Engineer: The target is transcription termination factor NusA from Microcoleaceae, possibly just one domain of it: MAKDIDVDEEQLHRFIEALAAFQQVTTEKLQSVETSWNQCDQTWKGASKNQLTTDFVRTKQAIESALAAGDDAQKWLERFNEIVREFERY

The starting nanobody, numbered sequentially along its chain, is: EVQLQESGGGLVQAGGSLRLSCAASGRTDSIYARGWFRQAPGKEREFVAEIYLFSGRTFYADSVKGRFTISRDNAKNTVYLQMNSLKPEDTAVYYCAAGSVESDGYSYWGQGTQVTVSS

Modelled complex:
Amino acid sequence: MAKDIDVDEEQLHRFIEALAAFQQVTTEKLQSVETSWNQCDQTWKGASKNQLTTDFVRTKQAIESALAAGDDAQKWLERFNEIVREFERY
Amino acid sequence: EVQLQESGGGLVQAGGSLRLSCAASGRTDSIYARGWFRQAPGKEREFVAEIYLFSGRTFYADSVKGRFTISRDNAKNTVYLQMNSLKPEDTAVYYCAAGSVESDGYSYWGQGTQVTVSS
């Protein structure tokens, strides 16, 4: 039985757990910020709102793009972790 | 080789709750993800919820966020879907699914359990 994978399983688990927690919390916080923005937006008037609206939308899109990349990485790591686990059984 | 069995479906009034269970048996050691999907009459099967078995990280369709919760009990090889604040639009056959390291998606499916929400 040849082993082509050389990874510290405990460090891999800690990394996956940290990434999962980060992705989960950041997704929730972004939703909270958006909810608060929508409430504030209902009564805000004037030119300063237009400028902030543009900046908020740009910031939200950048964070969403980064979260999407992190979700892709997490899926790969979750699958990889299971491959490592199976390999160590044999 | 992996068998999935749903349970817990039934008839419930709008605003009510149900808890679905999905037990896995057979060769489960290659499964890294479990999910729930649903199919209403005349519609395509749609994603509801997913959980990664190692981390416990969860994902939800927008239509169920805040109302449904997926969870797992790895010792029992079982995942659950707690469905609260049910609406008539949630009426469907609910399928559990499992993703294996051998494929880039869900390759094992249960037979489904009917959930009917009356108004």

Analyst: Every structure and outcome here is computed by prediction, with nothing measured in a lab.

Engineer: The first variant swaps the binder's Y to F at position 32 in CDR1 and R to L at position 57 in CDR2. What happens?

Analyst: A large predicted loss, with no reliable pose. In the starting design, Y32 rests against target E78, R79 and E82. R57 lies along target A20 and Q23, hydrogen-bonds to Q74 and forms a salt bridge with D71. Leucine cannot make those polar bonds and phenylalanine lacks tyrosine's hydroxyl, so either could matter. The start remains our reference, the best design so far.

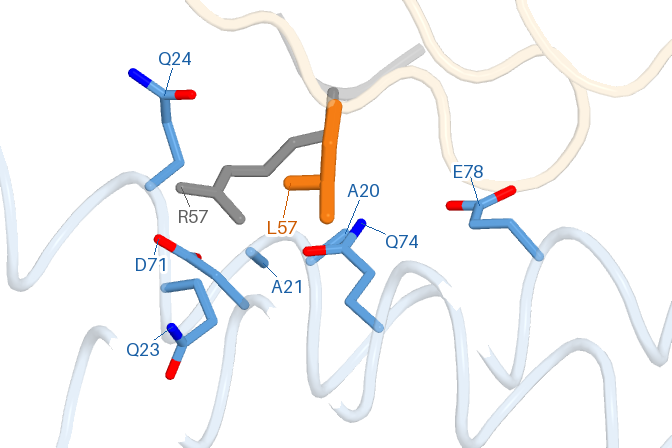
R to L at position 57, overlaid on the reference pose near target D71 and Q74, with the old side chain gray, the new one orange and target residues blue. The close-ups each come from a single predicted structure, whose polar contacts are dashed; the description keeps to bonds found in a majority of the models.

Engineer: What about S to R at position 30 and I to T at position 31, both in CDR1?

Analyst: That is predicted to boost binding, and becomes the reference. S30 had a backbone hydrogen bond to target E86, whereas R30 forms a salt bridge with it. Position 31 only grazes target E82 either way, while binder Y32 trades contact with E82 for K75. The charge pairing plausibly helps, though neither swap is isolated.

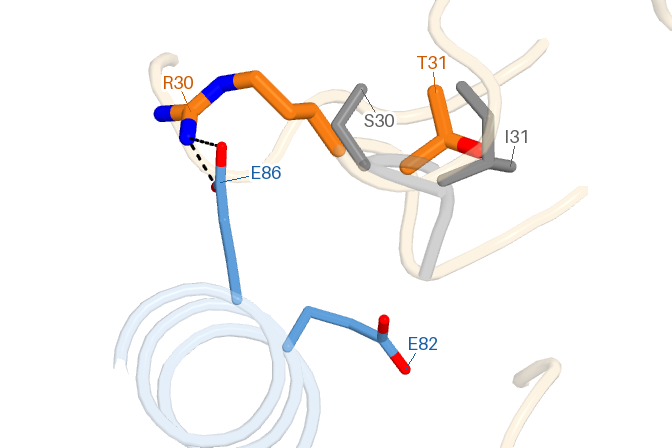
S to R at position 30 and I to T at position 31, beside target E82 and E86.

Engineer: Next, Y to K at position 32 and V to Q at position 101 in CDR3?

Analyst: Predicted binding diminishes sharply, and no dependable pose emerges. Lysine replaces a ring lying against target K75, E78 and R79, bringing positive charge toward two basic residues. V101 touched target E82 and I83, with its backbone bonded to R79, and the longer glutamine may not fit there.

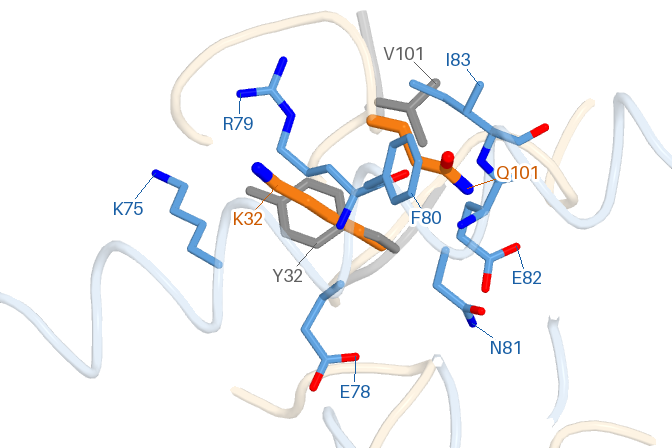
Y to K at position 32 and V to Q at position 101, overlaid on the reference pose near target K75, R79 and I83.

Engineer: And R to P at position 27 in CDR1, with F to M at position 54 in CDR2?

Analyst: The predicted loss is large. R27's salt bridge to target E86 disappears, and proline makes no lasting contact. F54 sat against target H13, I16 and E17, while methionine reaches only H13 and I16. Losing the charge pair, the broad ring or both could account for it.

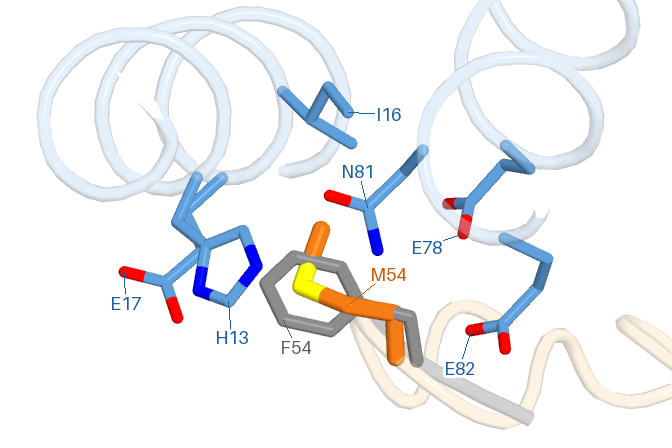
F to M at position 54, near target H13, I16 and E17.

Engineer: How do R to G at position 30 and V to S at position 101 fare?

Analyst: They give a predicted gain and become the reference, which retains T31. G30 gives up the salt bridge to target E86, but its backbone hydrogen-bonds to E82. S101 keeps the backbone bond to target R79 and nestles against R79 and E82, leaving I83. Smaller residues may let both loops settle better, even though binder E102 now approaches the like-charged target E86. The credit belongs to the pair.

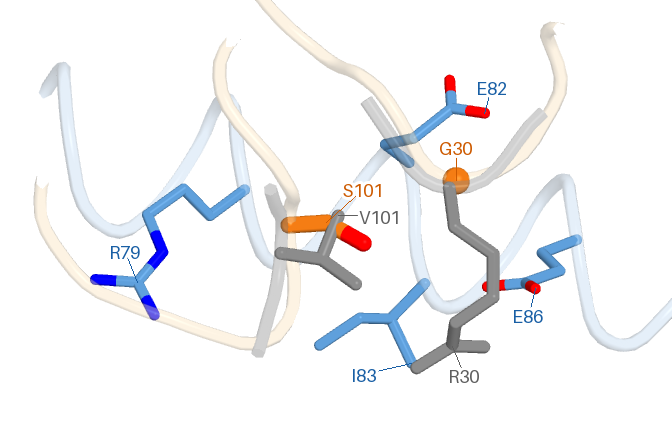
R to G at position 30 and V to S at position 101, near target R79, E82, I83 and E86.

Engineer: Then Y to R at position 32, with E to D at position 102 in CDR3?

Analyst: This is predicted to diminish binding greatly. Y32 spanned target K75, E78, R79 and E82, but arginine touches only R79, which shares its charge. D102 is no longer close to target E86 and just brushes R79. Binder G30 also loses its bond to E82. Any relief of repulsion seems outweighed, perhaps by the missing ring.

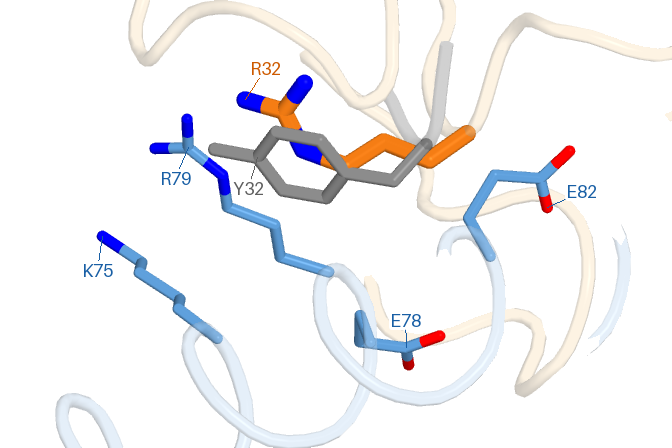
Y to R at position 32, near target K75, E78, R79 and E82.

Engineer: Within CDR2, what of Y to L at position 52 and F to V at position 54?

Analyst: A predicted loss. Leucine keeps tyrosine's neighbors, target Q74, K75 and E78. V54 still meets target H13 and I16, but trades E17 for E78 and N81. The backbones of binder residues 53 to 55 now bond to E78, and binder E50 pairs with target K75. However, Y32 loses K75 and R57 loses its hydrogen bond to target Q74. The new bonds apparently don't compensate for smaller side chains and lost contacts.

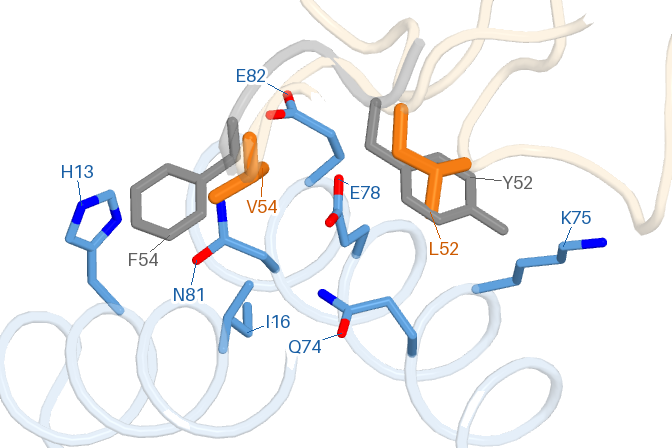
Y to L at position 52 and F to V at position 54, near target H13, I16, K75 and E78.

Engineer: Suppose we swap G to K at position 30 and Y to R at position 52?

Analyst: That brings a large predicted loss, and the pose is uncertain. G30 bonded to target E82 through its backbone, but arginine was accommodated there earlier, so bulk alone is a weak explanation. R52 replaces a ring lying along target Q74, K75 and E78, and might be repelled by K75.

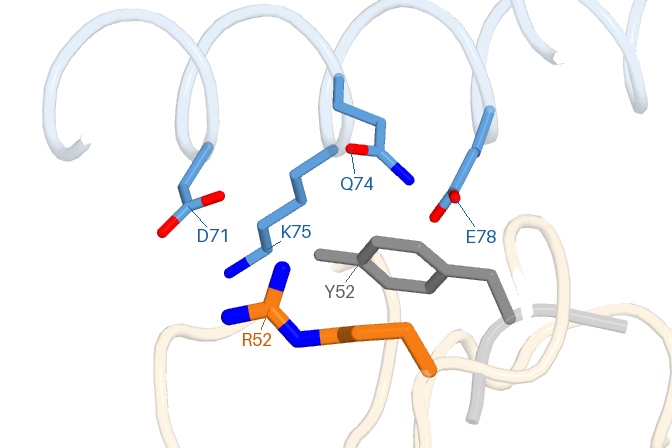
Y to R at position 52, near target Q74, K75 and E78.

Engineer: What about T to I at position 31 and F to I at position 54?

Analyst: The pair is predicted to diminish binding. The restored I31 skims target E82, as threonine did. I54 behaves like valine, leaving target E17 for E78 and N81, with the same new backbone bonds and binder E50 salt bridge. Binder G30 loses its bond to E82, and Y32 loses target K75. The recurring pattern suggests that a branched aliphatic residue at 54 reseats CDR2 unfavorably.

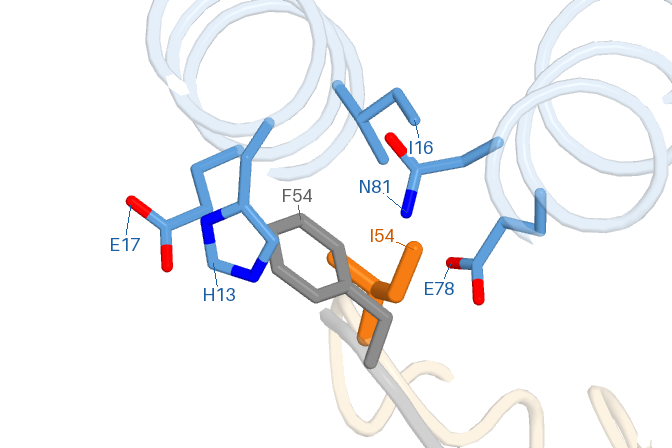
F to I at position 54, near target H13, I16, E17, E78 and N81.

Engineer: And G to S at position 30, with S to R at position 100 in CDR3?

Analyst: Predicted binding diminishes steeply, with no trustworthy pose. Serine replaces the glycine bonded to target E82, but it was present in the starting design. That casts more suspicion on R100, which puts a long, positive side chain where serine lightly touched target R79.

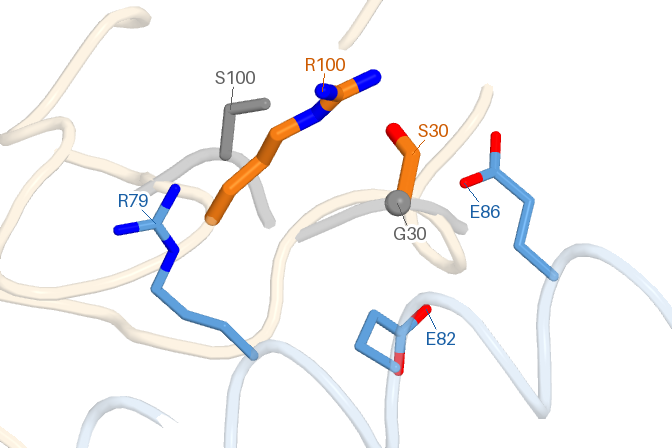
G to S at position 30 and S to R at position 100, overlaid on the reference pose near target R79, E82 and E86.

Engineer: How about Y to W at position 32 and R to M at position 57?

Analyst: A heavy predicted loss, leaving the binder's placement unresolved. Tryptophan is aromatic but may be too large for Y32's place between target K75 and E82. Methionine has much of arginine's length, yet cannot reproduce its salt bridge to target D71 or its hydrogen bond to Q74.

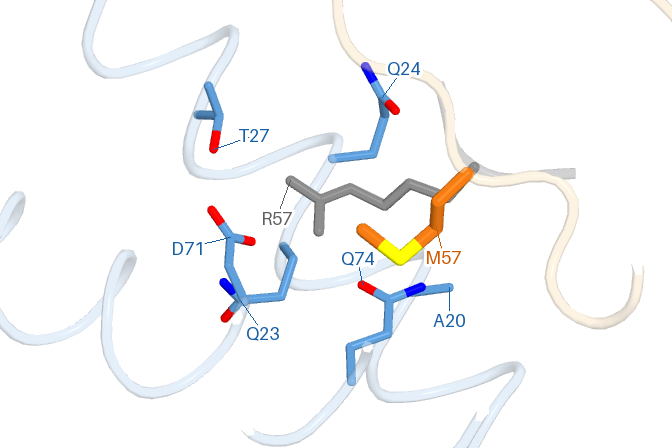
R to M at position 57, overlaid on the reference pose near target A20, Q23, D71 and Q74.

Engineer: In CDR1, what do D to P at position 29 and T to V at position 31 do?

Analyst: They are predicted to diminish binding severely, and no convincing pose forms. D29 sits near the like-charged target E86, but also makes a salt bridge with R89. Proline removes that charge and constrains the backbone. Position 31 has little contact with target E82 and has accommodated isoleucine, so proline seems the likelier cause.

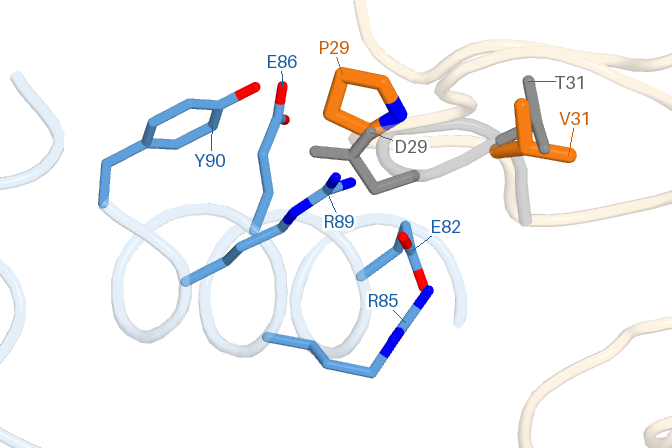
D to P at position 29 and T to V at position 31, overlaid on the reference pose near target E82, E86 and R89.

Engineer: Next, Y to Q at position 52 and D to W at position 104 in CDR3?

Analyst: The result is a large predicted loss, without a settled pose. Glutamine offers less flat surface than tyrosine to target Q74, K75 and E78. Tryptophan replaces D104's salt bridge to target R79 with uncharged bulk. Either could be costly.

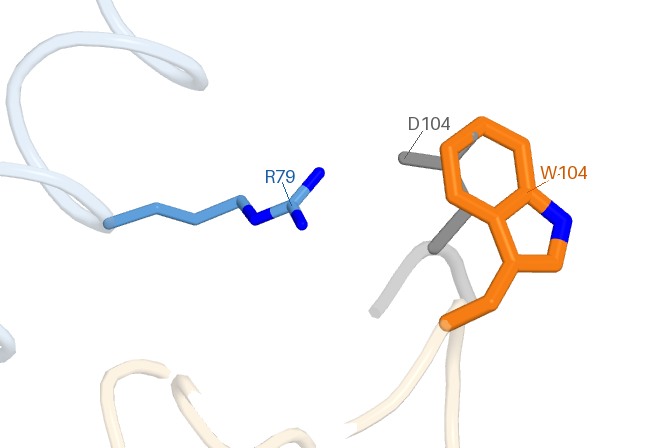
D to W at position 104, overlaid on the reference pose beside target R79.

Engineer: What happens with Y to E at position 32 and D to E at position 104?

Analyst: Binding is predicted to diminish greatly, and the pose is unreliable. E32 might pair with target K75 or R79, but it loses the ring and faces acidic E78 and E82. E104 preserves the charge that paired with R79, although its extra length could spoil the geometry.

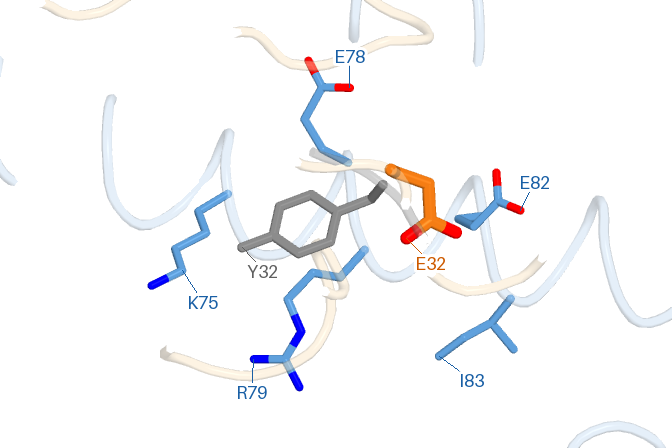
Y to E at position 32, overlaid on the reference pose near target K75, E78, R79 and E82.

Engineer: And A to R at position 33 in CDR1, with F to I at position 54?

Analyst: That is a major predicted loss, with no clear pose. I54 removes the ring from target H13, I16 and E17, but its earlier variant held a pose and lost less. Arginine may therefore add harm. A33 has no persistent target contact, so contacts don't explain that difference.

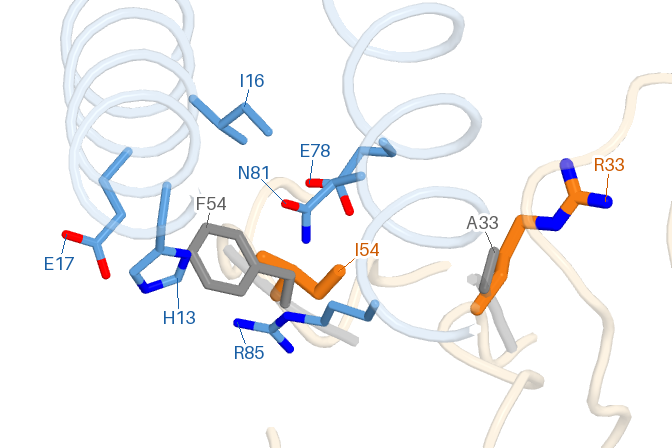
A to R at position 33 and F to I at position 54, with target H13, I16, E17 and E78.

Engineer: What about F to Q at position 54 and S to N at position 55 in CDR2?

Analyst: They are predicted to diminish binding strongly, and the binder finds no definite placement. Glutamine puts a polar amide where phenylalanine met target H13, I16 and E17. Asparagine can hydrogen-bond, but may not match S55's short reach to target E78.

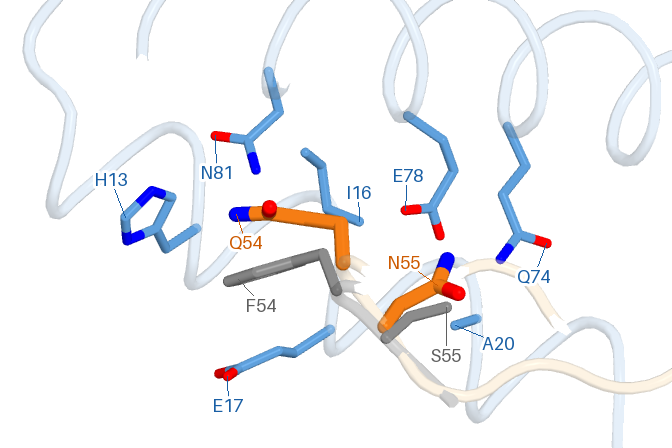
F to Q at position 54 and S to N at position 55, overlaid on the reference pose near target H13, I16, E17 and E78.

Engineer: Which design comes out best overall?

Analyst: The reference carrying S to G at position 30, I to T at position 31 and V to S at position 101. It is a predicted gain over the start, with a moderately confident interface: EVQLQESGGGLVQAGGSLRLSCAASGRTDGTYARGWFRQAPGKEREFVAEIYLFSGRTFYADSVKGRFTISRDNAKNTVYLQMNSLKPEDTAVYYCAAGSSESDGYSYWGQGTQVTVSS

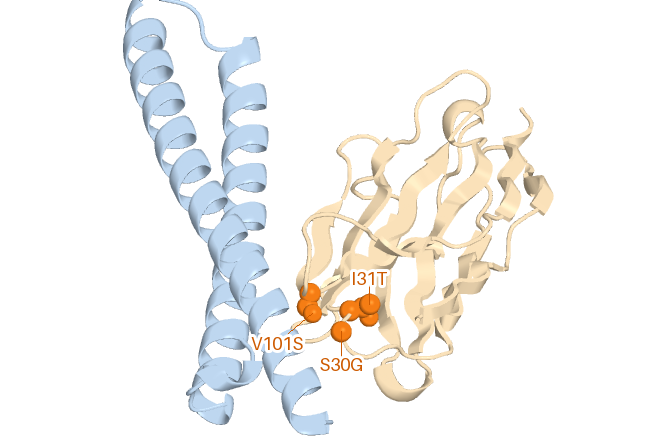
The whole final complex, with the target pale blue, the binder pale orange and side chains that differ from the start as orange spheres.

Engineer: So what does this target want from a binder?

Analyst: On this largely helical, highly charged surface, the predictions favor aromatic rings surrounded by well-placed charges. Binder Y32 and Y52 cover the target's stretch from Q74 to E82, while F54 covers H13, I16 and E17. The charge pairs are binder R57 with target D71, R27 with E86, D29 with R89, and D104 with R79. Small residues suit binder positions 30, 55 and 101, where they hydrogen-bond to target E82, E78 and R79 respectively.

The predictions disfavor replacing those rings, removing the paired charges, adding positive charge near target K75 or R79, and putting proline at binder position 27 or 29. Since every variant combines two swaps, each single-position preference remains an inference.